Minibinder changes against a Leptospira HicB-like antitoxin domain protein

Target, a HicB-like antitoxin domain-containing protein from Leptospira (possibly a single domain of it): MISYPAILTEDKNEGGYTVEFPDLPGCITEGDTLEEALAFAKDALLLYLESIDSRKIKIPRPSERKGKNVFQIRPERKSGLRFS

Starting binder, 93 residues: MSKKKKITQMLIFEEKKGDKVEVEVTAKDEDGNTHKKKETLSKKEAKKYVDKILEEAGLDPKKVKFEPLKDVDGVEIMVITSKDMYLPPSLLQ

Predicted complex (target, then binder):
Amino acid sequence: MISYPAILTEDKNEGGYTVEFPDLPGCITEGDTLEEALAFAKDALLLYLESIDSRKIKIPRPSERKGKNVFQIRPERKSGLRFS
Amino acid sequence: MSKKKKITQMLIFEEKKGDKVEVEVTAKDEDGNTHKKKETLSKKEAKKYVDKILEEAGLDPKKVKFEPLKDVDGVEIMVITSKDMYLPPSLLQ
Repeated sequence: MISYPAILTEDKNEGGYTVEFPDLPGCITEGDTLEEALAFAKDALLLYLESIDSRKIKIPRPSERKGKNVFQIRPERKSGLRFS
Repeated sequence: MSKKKKITQMLIFEEKKGDKVEVEVTAKDEDGNTHKKKETLSKKEAKKYVDKILEEAGLDPKKVKFEPLKDVDGVEIMVITSKDMYLPPSLLQ
């Protein structure tokens, strides 16, 4: 299954999290909690990939990223059906 | 009191079309409806349009930037997902 690394940055002054994808320039999300930010990041990832795919643009390959603030996000949900 | 509809996602896609730029803004609102508008503008007008869209959504244009796709000539994209965004009135014209 394909997943993309997402980098989370906590905003210690105002709280919340910003999520960005190193492989998908311009894909930026924010959430009040870690769980919310990750859910929003998945939605943003899906929108980004669908948009470039519909325009026949080659989908960037996921890179390997490691770190304490790095999360792997898949563009689809496992529920017995697959879209990617 | 301004009544604004919330959006959860906004994608701004820019594609070079000769000497002009095609800007497509897609926003998904809190009810799941998609709002989309496409404009073909000069570079200067496209920047003003995008900055207006971002401000109307409640974002600071200075804190967000388009990023080019490395292997695709003339295409830039911005996707923003946040709880505190609003449907830009300019998408409804």

The site on the target comprised a strand (C27 to E30), its flanking loops (P25, G26, D32) and a helical surface running from E36 to R55, with I57 just beyond. The binder's fourth strand, including V79 and T81, lay along the target strand, while its first two strands faced the helix and R55. All structures and binding outcomes here were predictions, with no measured affinity behind them. Each step changed the template, meaning the best design so far, and was compared with it.

Step 1, D84N, was predicted to bind better. Binder loop residue D84 had made no lasting contact, and the asparagine only grazed target D32, so removing a negative charge near that acid may have helped. Binder T81 gained hydrogen bonds to target T29 and the F40 backbone, and binder V79 reached target L47, although binder E15 and E22 lost their salt bridges to target R55. This design became the template.

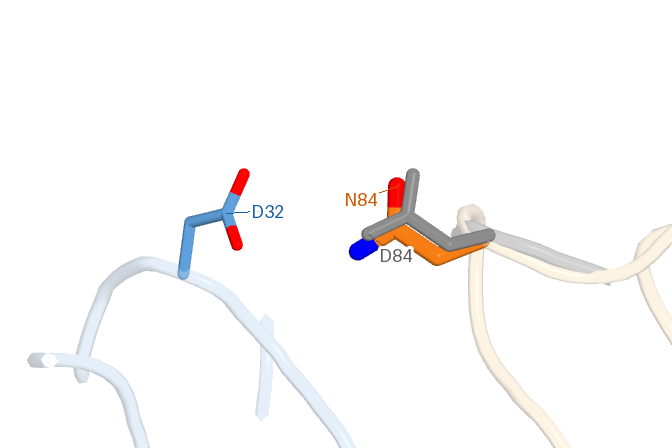
D84N near target D32, with the old side chain gray, the new one orange and target residues blue. Dashes in these pictures mark polar contacts in a single prediction; the text counts only contacts that most of the models share.

Step 2, T81V, gave a predicted loss and was dropped. In the template, this fourth-strand threonine also paired through its backbone with target I28 and E30. Valine, similar in size but lacking the hydroxyl, lay against target T29, F40 and A44 and kept none of the hydrogen bonds. The position appeared to need polarity as well as fit.

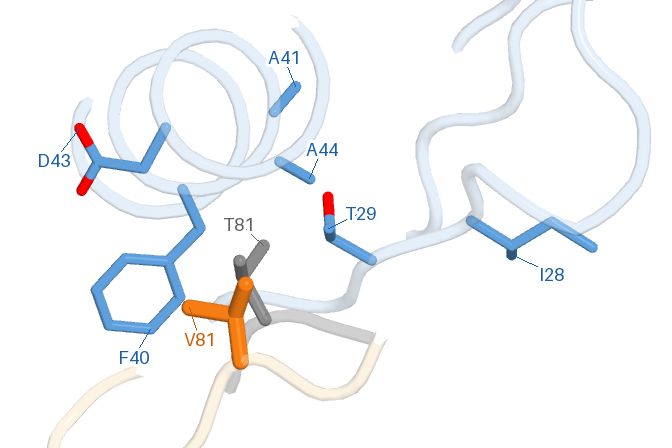
T81V with target I28, T29, F40, A41, D43 and A44.

In step 3, E67V+K83Y, predicted affinity decreased, and neither change was kept. Both lay in binder loops. V67 touched target P25 and G26 as the glutamate had. Y83 still rested against target E36 and F40 but could not make the lysine's salt bridges to D32 and E36. Losing that charge was a plausible cause, though the two changes were not tested separately.

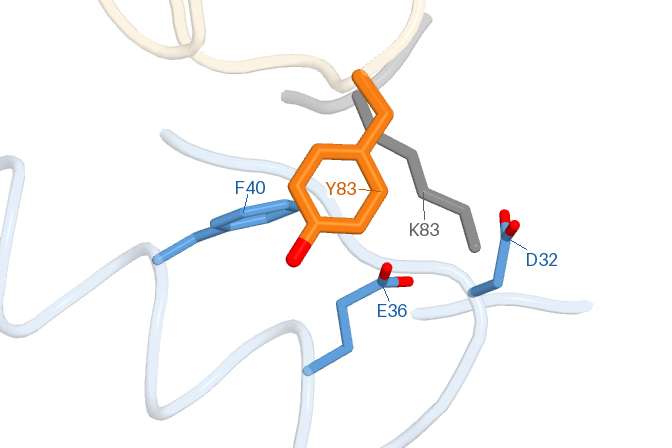
K83Y with target D32, E36 and F40.

Step 4, L69V+I80M, left predicted binding about the same, so the template stood. Binder loop residue L69 had touched target P25, Y48 and I57, whereas the shorter valine met only I52. On the fourth strand, methionine made fuller contact with target I28 than isoleucine had. The effects may have offset each other, or both may have been small.

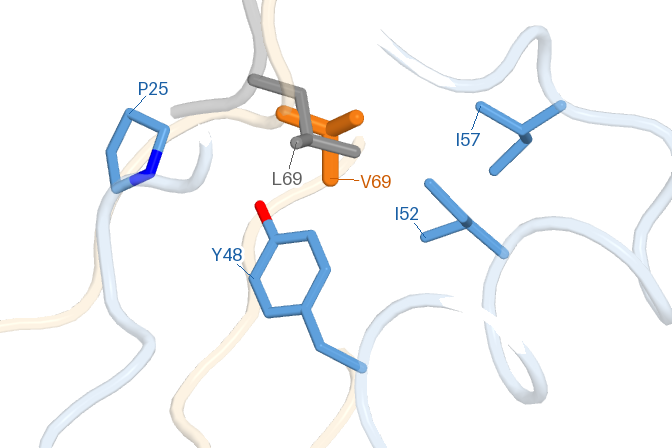
L69V with target P25, Y48, I52 and I57.

Step 5, L69I, was predicted to bind worse and was discarded. Isoleucine held on to target I57 but lost P25 and Y48, and binder V79 and T81 lost their backbone hydrogen bonds to target I28. Leucine branches farther from the backbone, which may have let it span this hydrophobic patch better.

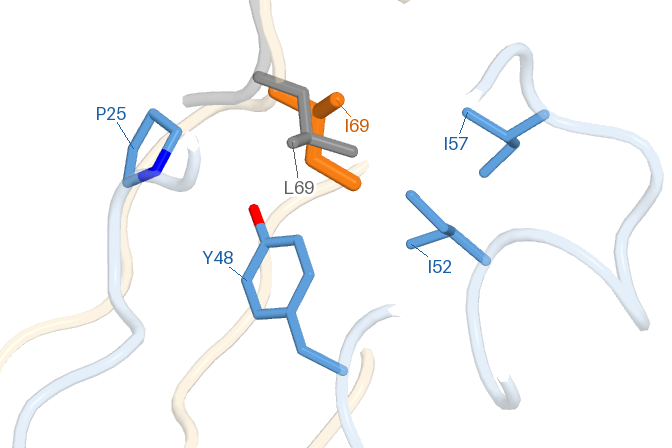
L69I with target P25, Y48, I52 and I57.

Step 6, I7L, lowered predicted affinity and was not retained. Neither side chain at this binder loop position made sustained contact with the target. Binder T81 lost its hydrogen bonds to target I28 and T29, but no direct contact explained why.

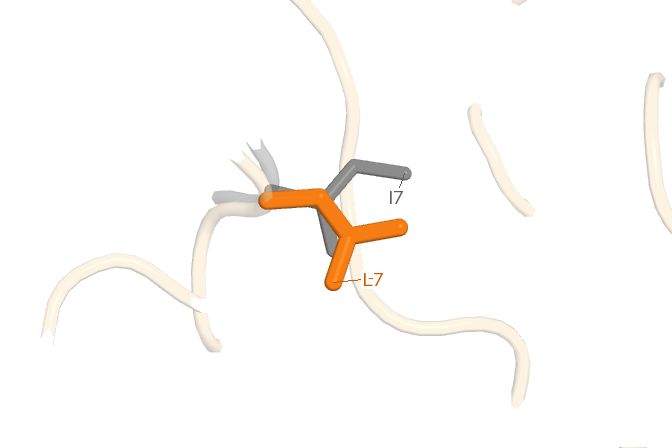
I7L, with no target residue close enough to be drawn.

Step 7, L11F, brought a large predicted loss, and the leucine stayed. On the binder's first strand, L11 had touched target S51. The phenylalanine also reached L47 and Y48, while binder V79 lost contact with target A44 and L47 and a backbone bond to I28. The ring probably crowded V79 out of its place against the helix.

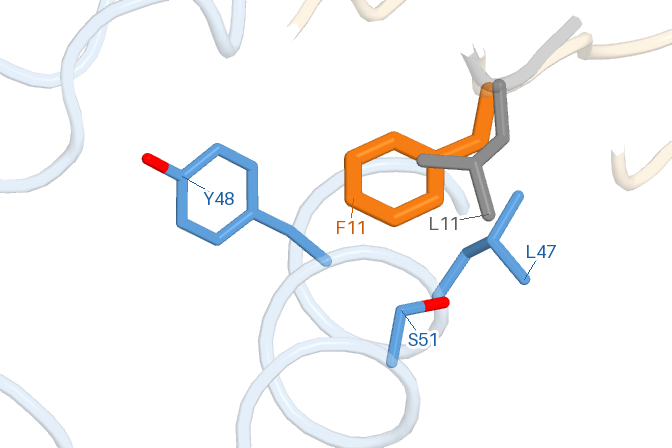
L11F with target L47, Y48 and S51.

Step 8, V72I+I80Q, was predicted to bind far worse and was set aside. In a binder loop, I72 made firmer contact with target I57, while Q80, like the isoleucine before it, only brushed target I28. Neighbouring binder T81 lost its hydrogen bonds to target I28, T29 and E30. Glutamine may have supported the strand pairing poorly, but the loss could not be assigned to either change.

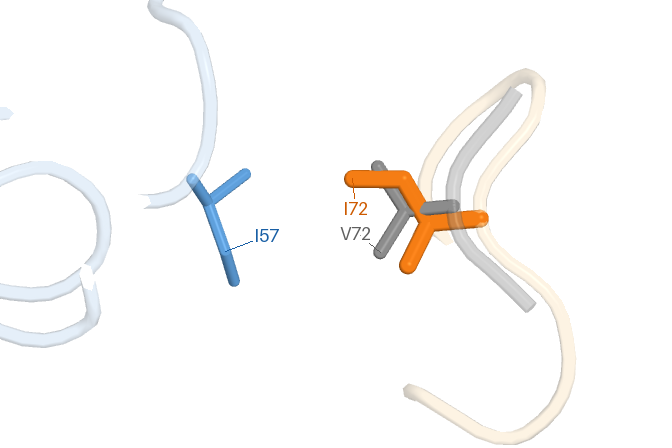
V72I with target I57.

With step 9, I80V, predicted affinity decreased, and the template was unchanged. The smaller side chain gave up the light contact with target I28, and binder V79 and T81 on either side lost their backbone bonds to it. Together with the tolerated methionine of step 4, this suggested that binder position 80 suited a longer hydrophobic residue.

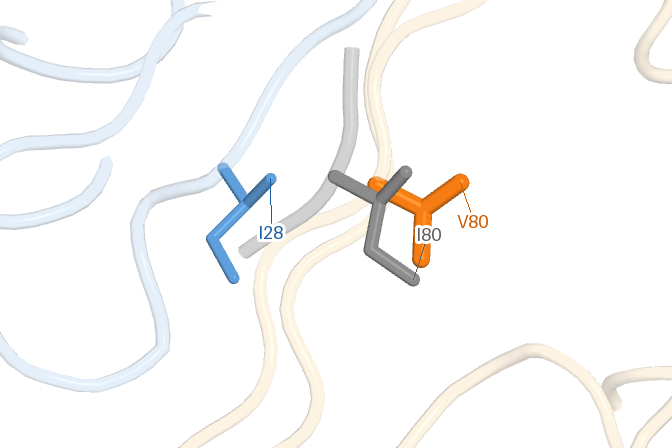
I80V with target I28.

Step 10, L69A+V79F, produced a large predicted loss and was rejected. Binder A69 made no lasting target contact. F79 added target C27 to the valine's contacts with A44, L47 and Y48, but lost the backbone bonds to G26 and I28. The binder shifted, and its T81 came unpaired from the target strand. Either the shortened loop residue or the bulky ring could have been responsible.

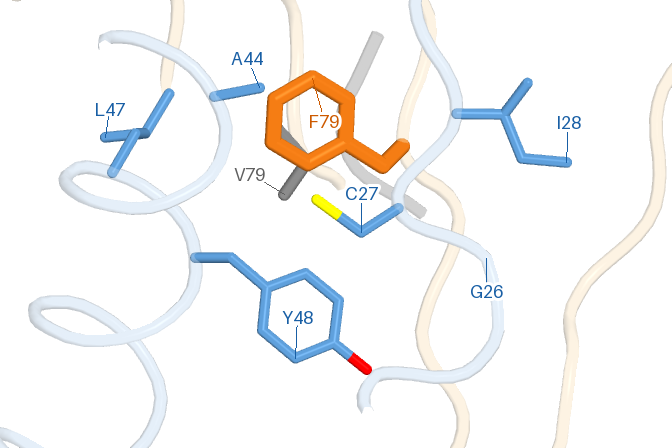
V79F with target G26, C27, I28, A44, L47 and Y48.

Step 11, M78R, made no appreciable difference to predicted binding and was not adopted. On the fourth strand, arginine lay against target G26, which methionine had only skimmed, and formed no salt bridge. Binder V79 and T81 lost their backbone bonds to target I28 here too, so that loss did not always mean lower predicted affinity.

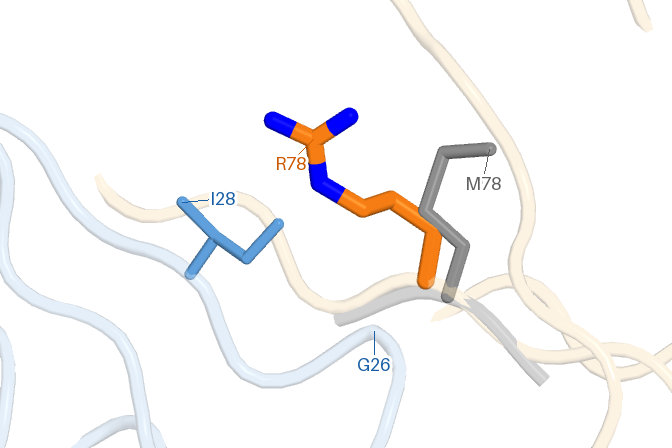
M78R with target G26 and I28.

Step 12, T81W, was predicted to bind worse, and the threonine remained. Tryptophan preserved the backbone pairing with target I28 and E30 and touched T29, F40, D43 and A44. Like valine, however, it lacked the hydrogen bonds to T29 and the F40 backbone, which again pointed to the value of the hydroxyl.

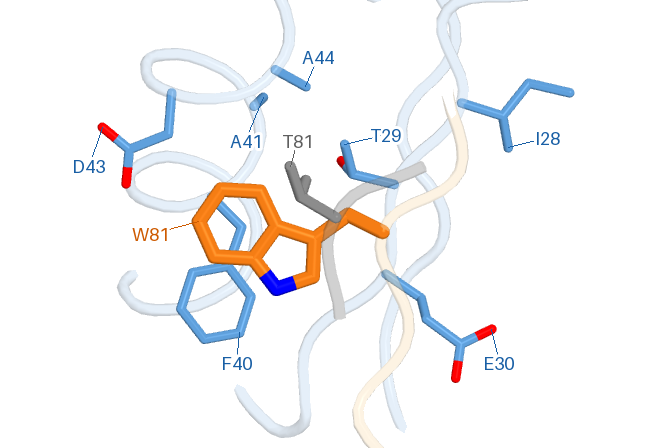
T81W with target I28, T29, E30, F40, A41, D43 and A44.

Step 13, F13Y+M78L, gave a predicted gain. On the binder's first strand, Y13 kept the phenylalanine's contact with target R55 but not with I57. L78 sat more closely against target G26 than methionine had. Arginine had done likewise without benefit, so that contact alone did not explain the gain, and neither change could be credited separately. Both entered the template.

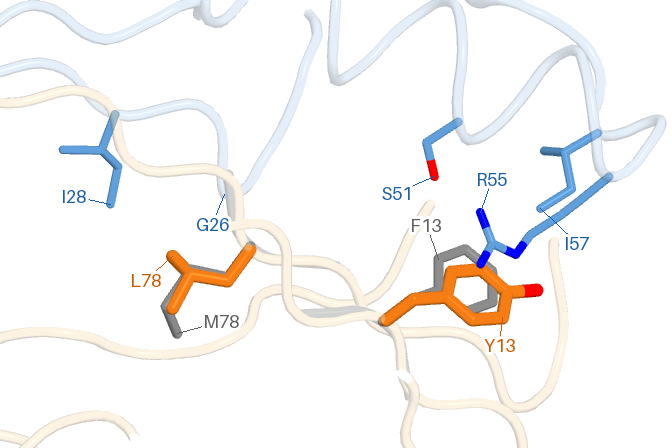
F13Y+M78L with target G26, I28, S51, R55 and I57.

After step 14, V75Y+L78F, predicted affinity was essentially unchanged, and the template was retained. Both changes lay on the fourth strand. Y75 firmed up a marginal contact with target I57, and F78 touched target I28 as well as G26. The rings were accommodated, but their extra contact brought no predicted advantage.

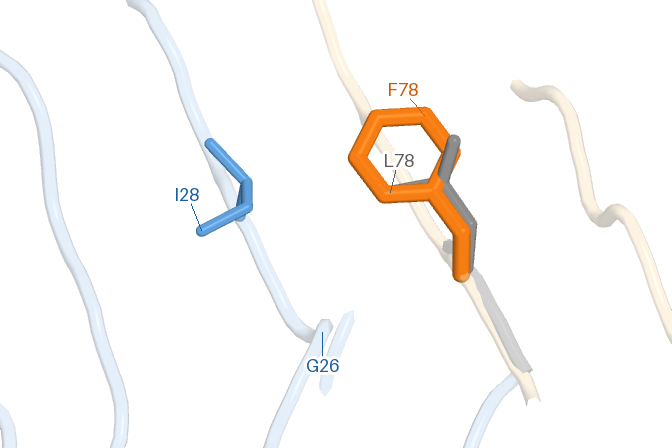
L78F with target G26 and I28.

Step 15, F66L, was predicted to bind far better and became the template. Neither residue at this binder loop position had a lasting target contact, although nearby binder L69 gained one with target I52. The smaller side chain may have let the loop settle differently, but the contacts did not account for so large a gain.

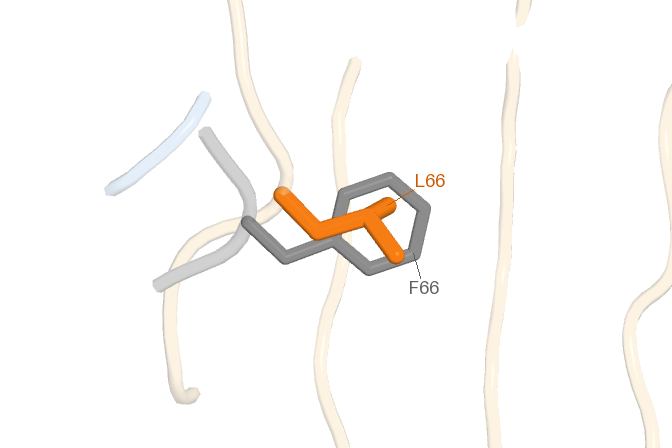
F66L, with no target residue close enough to be drawn.

In step 16, V79Y, predicted affinity decreased sharply, and the change was dropped. Tyrosine kept the backbone bonds to target G26 and I28 and the contacts with L47 and Y48, but lost A44. Binder L69 lost target Y48 and I52, and binder T81 its bond to the F40 backbone. As with phenylalanine in step 10, the space between the target's strand and helix seemed too tight for a ring.

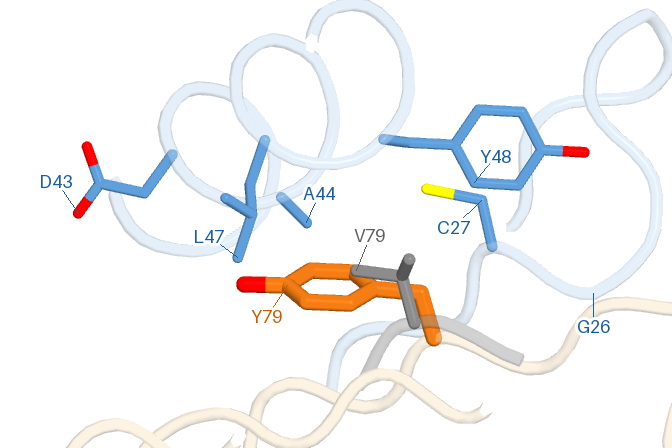
V79Y with target G26, C27, D43, A44, L47 and Y48.

The best design came from step 15 and carried F13Y+F66L+M78L+D84N. It was predicted to bind far better than the starting binder, with a confidently modelled interface.

Final binder: MSKKKKITQMLIYEEKKGDKVEVEVTAKDEDGNTHKKKETLSKKEAKKYVDKILEEAGLDPKKVKLEPLKDVDGVEILVITSKNMYLPPSLLQ

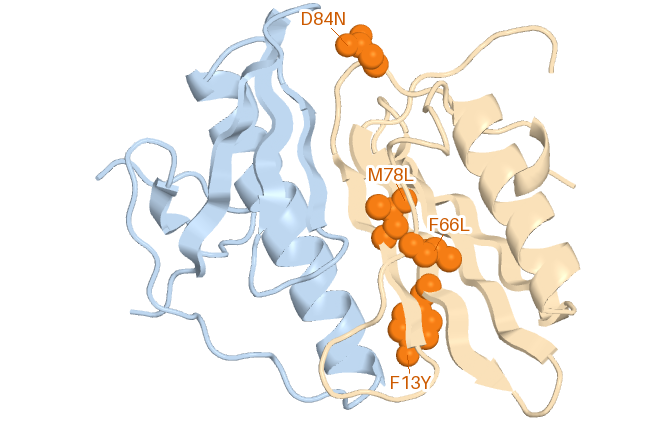
The final complex, with the target pale blue, the binder pale orange and side chains that differ from the start as orange spheres.

Overall, the predictions favored a binder strand paired with target G26, I28 and E30. On that strand they favored a compact valine at 79 against target A44, L47 and Y48, a threonine at 81 bonding to target T29 and the F40 backbone, and isoleucine or perhaps methionine at 80. Binder position 78 was more permissive. Around this core, the best design set L69 against target Y48, I52 and I57, L11 against S51, Y13 and E24 against R55, and K83 beside the acidic E36. Just outside the main contacts, the predictions preferred leucine to phenylalanine at binder position 66 and asparagine to aspartate at 84. They argued against aromatic rings at binder positions 11 and 79, removing the hydroxyl at 81, shortening 80, and exchanging leucine and isoleucine at 7 or 69.